# Mutations in a minibinder against a TetR family regulator

The target was a TetR family transcriptional regulator from Bacteroidota.

Target sequence: MEKVKRNRAQTTQRIIDAFEVILAERGLQHVGVNRVAEQAGVSKVLIYRYFGGLNGLIDYYIKMGKIYPDFPPALLEQIRPENETELGRLWYRQVTQLFRQFRANQAARELLKANVIEHDPTAEAASQSQDQEIQRLVSQLSFVKGTDVEAVSAVVLGAMSYLTLLADNNRTLVGIDLRSESGWKRIEQAIELIYSTLSQTVSHTDGSRFSPAHSAVLDGHWK

Starting minibinder sequence: GEEEEAFLAKGDKIFEEAAAEIGGSPELDAVIGEFFEAFPEEGLDYDEVLEELKQTIDDFKESQQ

Backbone model:
Amino acid sequence: MEKVKRNRAQTTQRIIDAFEVILAERGLQHVGVNRVAEQAGVSKVLIYRYFGGLNGLIDYYIKMGKIYPDFPPALLEQIRPENETELGRLWYRQVTQLFRQFRANQAARELLKANVIEHDPTAEAASQSQDQEIQRLVSQLSFVKGTDVEAVSAVVLGAMSYLTLLADNNRTLVGIDLRSESGWKRIEQAIELIYSTLSQTVSHTDGSRFSPAHSAVLDGHWK
Amino acid sequence: GEEEEAFLAKGDKIFEEAAAEIGGSPELDAVIGEFFEAFPEEGLDYDEVLEELKQTIDDFKESQQ
């Protein structure tokens, strides 16, 4: 029983590693059950049994969190900010961490291309599922009404997605070199300014609204 | 073991024959994936699974007519 489960875990990892390599090198359009099986050195039967085929494999890969970080509720309660400055820093830190992980992961960028540019139905469906998780997270971090953190975050995430695709094509934007560390530092500083400004529109009313999640529902008036 | 390896090889051959006859497709992959999702992971009768897999693929082929 345990030996069989460990063998399945090893086989699953070989399949995922092969999928990631093919995805990063060739793009999602060139990933197939045959090619993954050949790369991983496994039977196609196991890919169908373990994942239900290519679509299930894609969904599993996305849910493993390699592309989009996962914030369990207990972690969100531990990192709850004490004031507006810490709230802005929390938002900035989460977005920048996601952005840096995305920039470092070529397979994730190929999934973005498949979703947005190539109109791959499986990538689109998986992206919609992941978007629901991001929406839930942003809502948990939006405990003061009158601040549209969801819309600001959508703008920033959209911009970050576009910038990473431009960087992959050796492009600049507004003269900023997206291949250089200094160019990316300028982008991250702009993201910091956006979220710090947004958080400062939250009035000083009652420090208790920054306590753990049970006090998150507050009056949404800007003060 | 030896029975599992034979099962895997026979399953792969069924997939190769189906792909050669009607082509690989997202629709065929989905049918095969749904077939295996319906089966428990333990207590498998390999010959029964192979026969039902062939029938499921044959039914799919007929639906393409």
């Amino acid at each position: 029983m345990e030996k069989v489960k460990r063998n399945r875990a090893q086989t699953t990892q070989r399949i995922i590693d092969a999928f990631e390599v093919i995805l990063a090198e060739r793009g999602l359009q060139h990933v197939g059950v045959n090619r993954v099986a050949e790369q991983a050195g496994v039977s196609k039967v196991l890919i169908y049994r373990y994942f239900g085929g290519l679509n299930g494999l894609i969904d599993y890969y996305i849910k493993m969190g390699k592309i989009y970080p996962d914030f369990p509720p207990a972690l969100l309660e531990q990192i709850r900010p004490e004031n507006e400055t810490e709230l802005g820093r929390l938002w900035y830190r989460q977005v920048t961490q996601l952005f840096r992980q995305f920039r470092a992961n070529q397979a994730a960028r190929e999934l973005l291309k498949a979703n947005v540019i190539e109109h791959d139905p499986t990538a689109e469906a998986a992206s919609q599922s992941q978007d629901q998780e991001i929406q839930r997270l942003v809502s948990q971090l939006s405990f003061v009404k009158g601040t549209d953190v969801e819309a600001v975050s959508a703008v920033v995430l959209g911009a970050m997605s576009y910038l990473t695709l431009l960087a992959d094509n050796n492009r600049t934007l507004v003269g900023i070199d997206l291949r250089s560390e200094s160019g990316w530092k300028r982008i991250e500083q702009a993201i910091e300014l956006i979220y710090s400004t947004l958080s400062q529109t939250v009035s000083h009313t009652d420090g208790s609204r920054f306590s753990p999640a049970h006090s998150a529902v507050l009056d949404g008036h800007w003060k | 073991g030896e029975e599992e390896e034979a099962f895997l090889a026979k399953g792969d051959k069924i997939f190769e024959e189906a792909a050669a006859e009607i082509g690989g497709s997202p629709e065929l992959d989905a049918v095969i994936g749904e077939f295996f999702e319906a089966f428990p992971e333990e207590g498998l009768d390999y010959d029964e699974v192979l026969e039902e897999l062939k029938q499921t693929i044959d039914d799919f082929k007929e639906s393409q007519q």

All structures and outcomes below were computed rather than measured, with each design judged at the interface of its predicted complex.

## Round 1: L to D at position 8

Changing L to D at position 8 ranked worse than the starting design. In the binder's first helix, L8 had rested against target S43, V45 and L46, whereas the variant could not be placed with confidence. A short, charged side chain probably suited this largely nonpolar patch poorly.

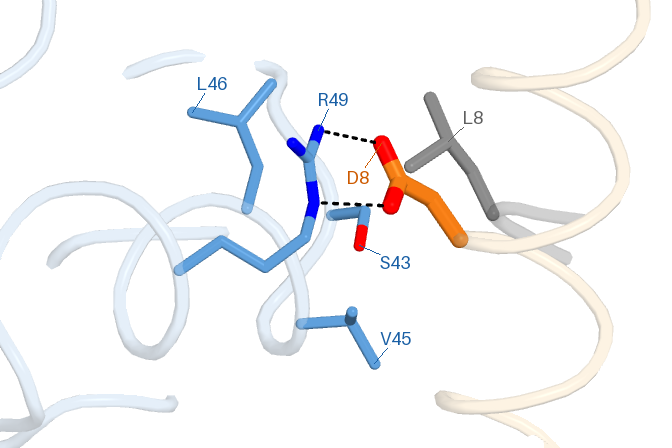
L to D at position 8, with the old side chain in gray, the new one in orange, and target S43, V45, L46 and R49 in blue. Each close-up shows one of several predicted models, with close polar atoms joined by dashes; the discussion ignores those that don't recur across predictions.

## Round 2: D to L at position 12

With D to L at position 12, the design was far less likely to bind than the start, by the model. D12, in the first helix, had hydrogen bonded to target S43 and the backbone of target K44. The variant had no reliable predicted placement, plausibly because a leucine side chain cannot accept hydrogen bonds.

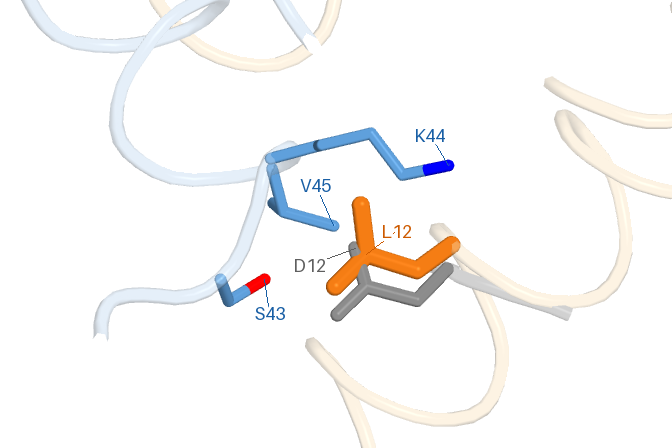
D to L at position 12, with the variant overlaid on the earlier design's pose beside target S43, K44 and V45.

## Round 3: F to Y at position 36

The mutation of F to Y at position 36 ranked far worse than the start. From the binder's second helix, F36 had lain against target V45, Y48 and R49, but with tyrosine the arrangement of the complex was uncertain. The added hydroxyl may have lacked room or a polar partner there.

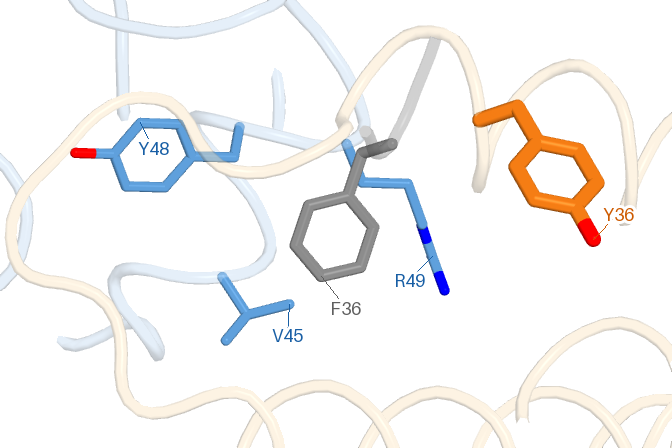
F to Y at position 36, shown with target V45, Y48 and R49.

## Round 4: F to L at position 15

Changing F to L at position 15 made the design far more likely to bind, by the model, and it became the running best. Both side chains reached from the first helix to target K44, V45 and Y48, so the contacts alone did not explain the gain. The smaller leucine may have fitted more easily while keeping the site nonpolar.

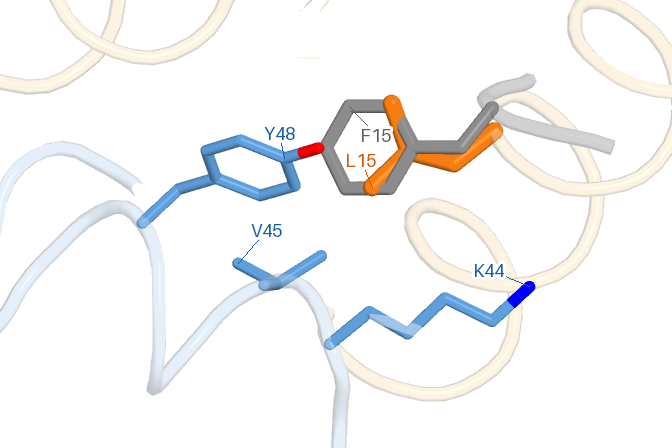
F to L at position 15, shown with target K44, V45 and Y48.

## Round 5: G to M at position 24

The variant with G to M at position 24 ranked better than the running best, and the mutation was carried forward alongside L15. This loop glycine had made no consistent contact with the target, and methionine only grazed target Y48. So light a touch left the cause unclear, although replacing a flexible glycine may have steadied the loop.

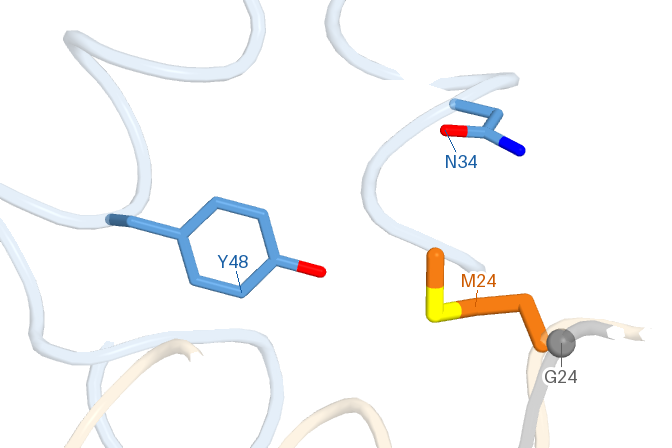
G to M at position 24, shown with target N34 and Y48.

## Round 6: E to P at position 41

Mutating E to P at position 41 ranked worse than the running best and was not kept. E41, in a binder loop, had formed a salt bridge with target R8. Proline instead leaned on target R49, and binder L15 lost its contact with target K44. Proline restricts the backbone, so it may have bent the loop and shifted how the binder sat.

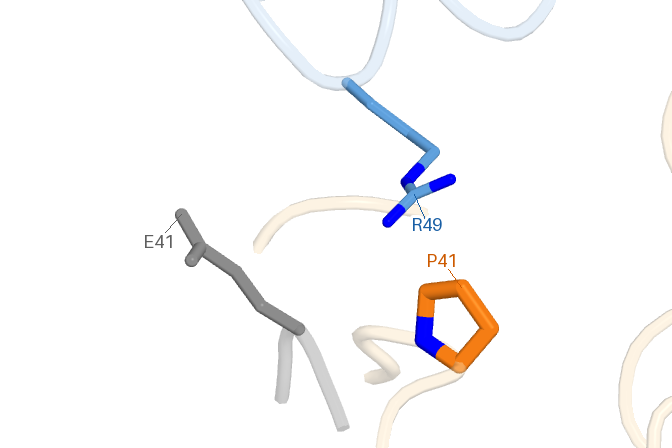
E to P at position 41 beside target R49, with the old binder overlaid on the new pose.

## Round 7: L to F at position 8

By the model, L to F at position 8 left the design less likely to bind than the running best. Phenylalanine met target S43, V45 and L46 as leucine had, while target K44 gained contact with binder D12 and lost it with binder L15. Together with the aspartate result, this suggested that the site preferred a nonpolar side chain of moderate size.

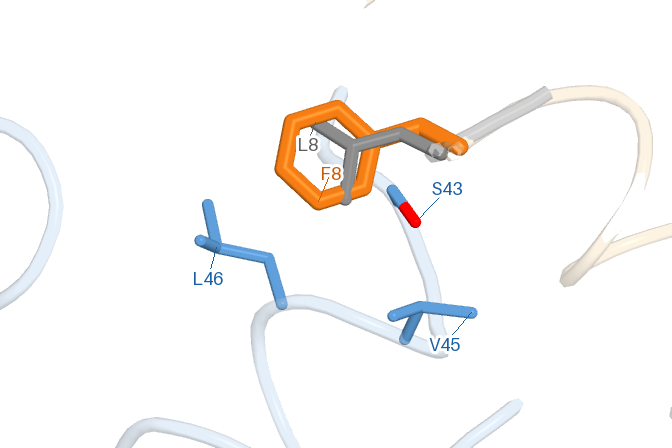
L to F at position 8, shown with target S43, V45 and L46.

## Round 8: E to Y at position 16

The change of E to Y at position 16 ranked far worse, and the running best stood. E16, in the first helix, had formed a salt bridge with target K44, which tyrosine scarcely reached. The likely cost was the loss of a negative charge beside that lysine, with little packing in return.

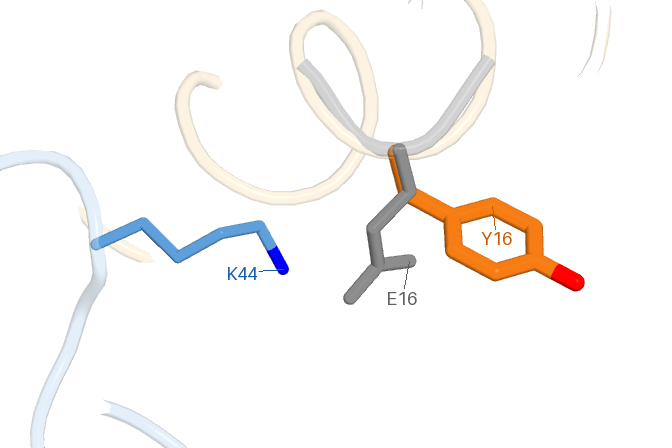
E to Y at position 16, shown with target K44.

## Round 9: E to Q at position 37

With E to Q at position 37, the design ranked better and became the running best, now carrying L15, M24 and Q37. Glutamate, in the second helix, had rested on target G52. Glutamine kept that contact and added hydrogen bonds to the backbone of target Y48 and R49, while binder D12 gained packing against target K44. An amide can donate hydrogen bonds to backbone carbonyls, whereas a carboxylate tends to repel them, so simply removing the charge may have helped.

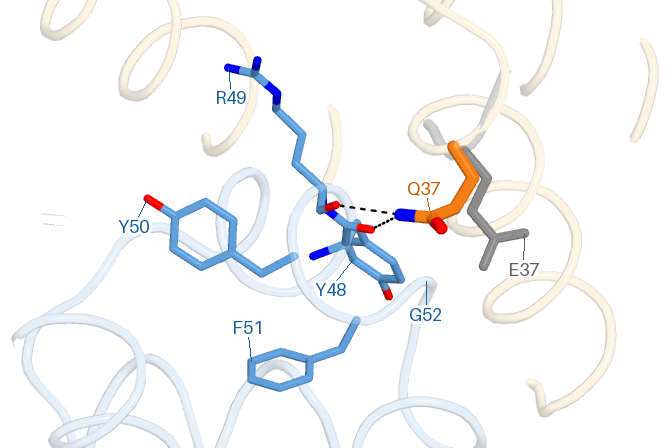
E to Q at position 37, shown with target Y48, R49, Y50, F51 and G52.

## Round 10: D to M at position 12

Changing D to M at position 12 ranked far worse than the running best. Aspartate had hydrogen bonded to target S43 and the backbone of target K44 and V45, and methionine merely brushed these residues. Binder L8 gained a backbone hydrogen bond to target S43, but binder F7 lost its packing against target V45, and binder E16 its salt bridge to target K44. Removing the polar anchor appeared to unsettle the first helix at the interface.

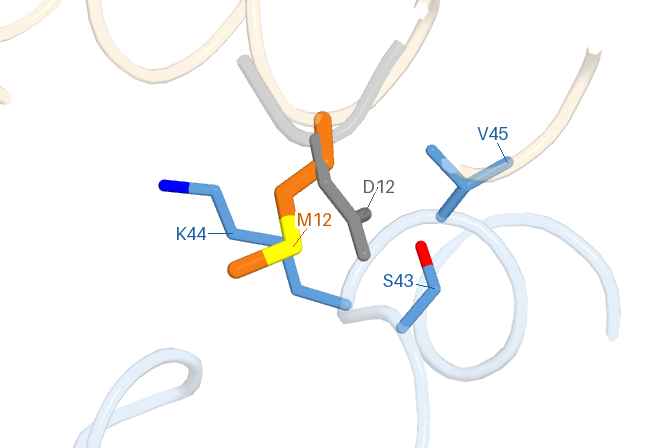
D to M at position 12, shown with target S43, K44 and V45.

## Round 11: Q to M at position 37

The mutation of Q to M at position 37 left the ranking essentially unchanged, and Q37 stayed. Methionine retained the contact with target G52 but not the hydrogen bonds to the backbone of target Y48 and R49. Those bonds thus seemed dispensable, pointing to charge removal as the source of the gain in round 9.

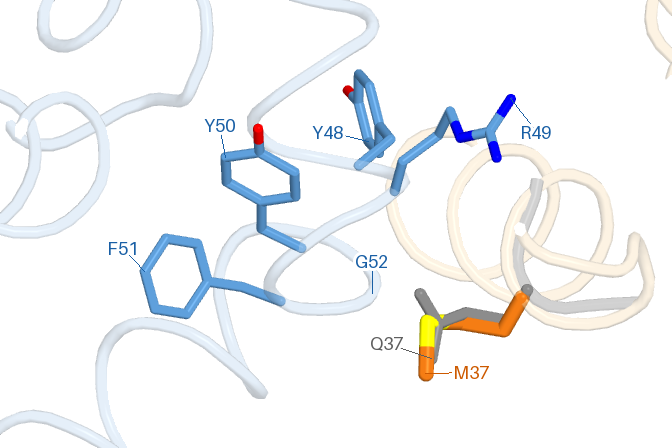
Q to M at position 37, shown with target Y48 through G52.

## Round 12: D to Y at position 12

A design with D to Y at position 12 was, by the model, far less likely to bind than the running best. Aspartate had fitted against target S43, K44 and V45, but the variant yielded no dependable pose from which to read contacts. A bulky, neutral ring probably could not stand in for a small carboxylate so near the target backbone.

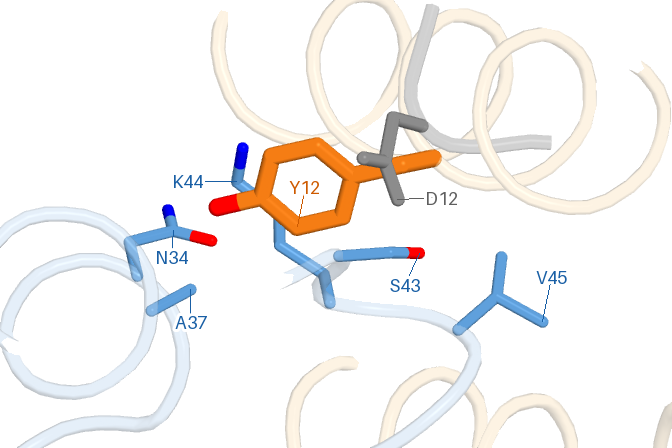
D to Y at position 12, with the variant overlaid on the earlier design's pose beside target N34, A37, S43, K44 and V45.

## Round 13: E to Y at position 41

Mutating E to Y at position 41 ranked about level with the running best and was not adopted. Glutamate's salt bridge to target R8 and backbone hydrogen bond to target R49 gave way to packing against R49, and binder D12 no longer packed against target K44. Either the new contact offset these losses or they mattered little.

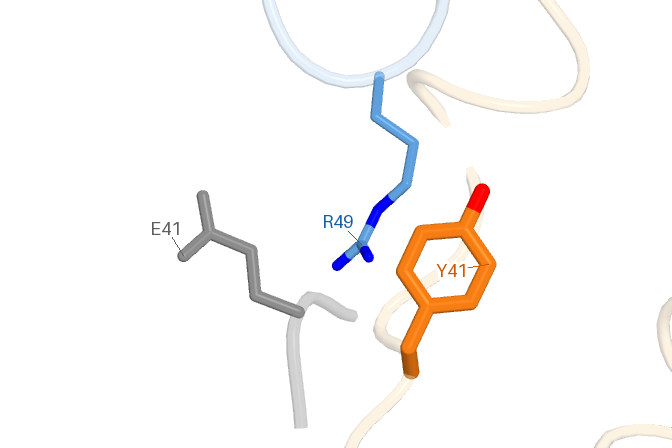
E to Y at position 41 beside target R49, with the old binder overlaid on the new pose.

## Round 14: E to Q at position 41

After E to Q at position 41, the design was about as likely to bind as the running best, by the model, and E41 was retained. Glutamine replaced the salt bridge to target R8 with a hydrogen bond and lacked the backbone bond to target R49. Charge therefore seemed optional here, which supported backbone restriction as the reason for proline's result.

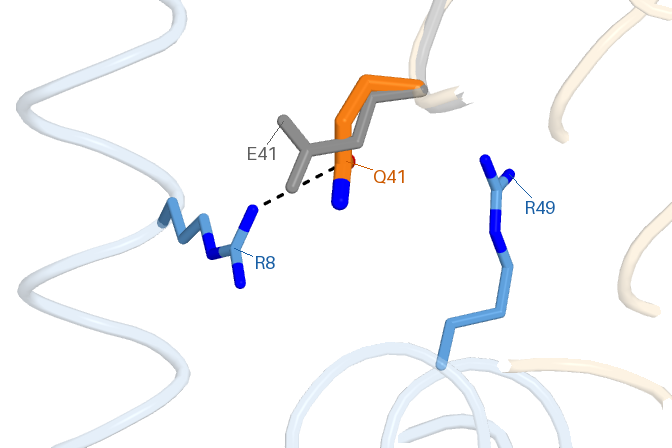
E to Q at position 41, shown with target R8 and R49.

## Round 15: G to L at position 11

The variant with G to L at position 11 ranked worse than the running best. Glycine, in the first helix, had only skimmed target V45. Leucine packed against it, and binder P26 gained contact with target P121. However, binder F7 parted from target V45, binder L8 parted from target L46, and binder D12 lost its hydrogen bond to the V45 backbone. The added bulk may have wedged the helix away from the target.

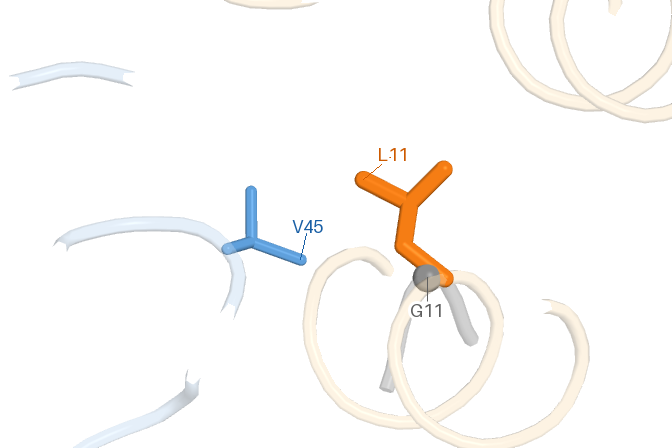
G to L at position 11, shown with target V45.

## Round 16: Q to L at position 37

Changing Q to L at position 37 made no appreciable difference to the ranking, so the running best kept glutamine. Leucine touched target G52 without glutamine's hydrogen bonds, and binder P26 gained contact with target P121. As with methionine, an uncharged side chain of medium size appeared sufficient.

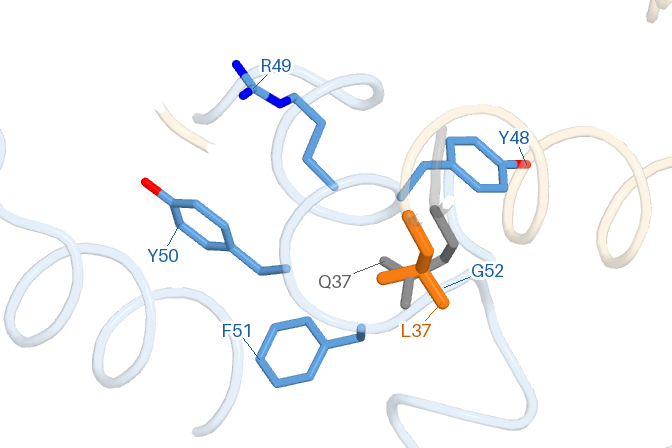
Q to L at position 37, shown with target Y48 through G52.

## Round 17: Q to Y at position 37

The mutation of Q to Y at position 37 ranked worse than the running best. Tyrosine lay against target F51 as well as G52 and gave up the hydrogen bonds to the target backbone. Since methionine and leucine had shed those bonds without penalty, the large, rigid ring was the more plausible cause.

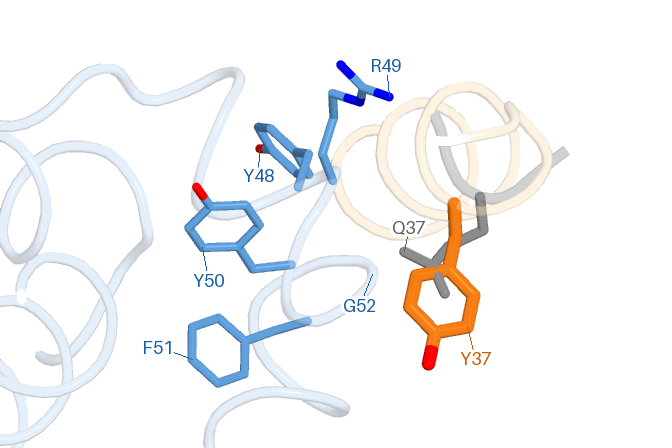
Q to Y at position 37, shown with target Y48 through G52.

## Round 18: D to Q at position 12

By the model, D to Q at position 12 made the design far less likely to bind than the running best. Glutamine preserved the packing and hydrogen bonds with target S43 and K44, and binder L8 gained a backbone hydrogen bond to S43. The bond to the backbone of target V45 disappeared, as did the salt bridge from binder E16 to target K44. Polarity alone seemed insufficient without aspartate's charge, its short reach, or both.

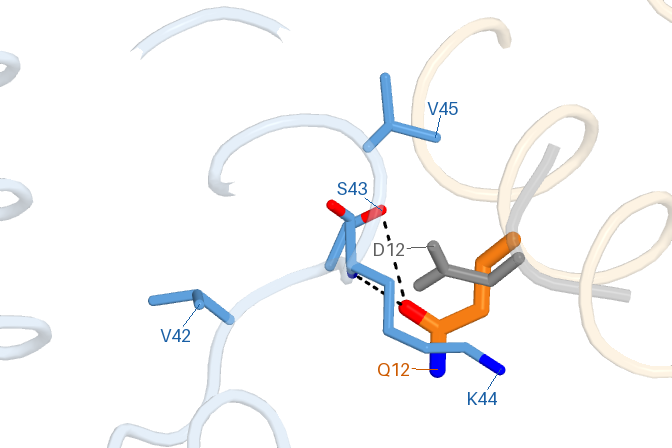
D to Q at position 12, shown with target V42, S43, K44 and V45.

## The overall best design

The best design combined F to L at position 15, G to M at position 24 and E to Q at position 37. It ranked far better than the start, and its interface was predicted with confidence.

Final sequence: GEEEEAFLAKGDKILEEAAAEIGMSPELDAVIGEFFQAFPEEGLDYDEVLEELKQTIDDFKESQQ

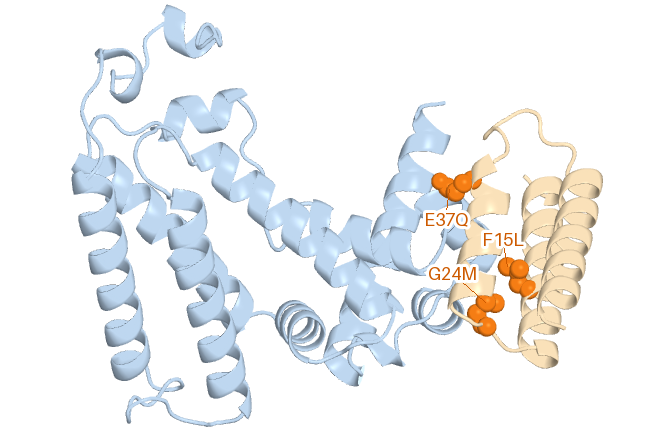
The whole final complex, with the target in pale blue, the binder in pale orange and the side chains that differ from the start as orange spheres.

## What the predictions favored

The predictions favored nonpolar packing around target V45 and Y48, with acidic residues near target K44. On the binder's first helix, aspartate at position 12 far outranked leucine, methionine, tyrosine and glutamine, probably because a compact carboxylate suits the backbone amides where the target helix begins at K44. Binder E16 supplied a salt bridge to that lysine. Leucine was preferred to phenylalanine at binder positions 8 and 15, and glycine to leucine at position 11.

On the binder's second helix, position 36 favored phenylalanine over tyrosine, and position 37 a neutral, medium-sized residue such as glutamine, methionine or leucine. In the binder's loops, methionine outranked glycine at position 24 for unclear reasons, and position 41 accepted glutamate, glutamine or tyrosine. Binder F7 against target V45, and binder D29 and I32 against target Y48, also carried the interface but were never varied.

By these predictions, a binder should avoid giving up D12 or E16, placing aspartate at position 8 or proline at 41, adding a hydroxyl at 36, and adding bulk at 8, 11, 15 or 37.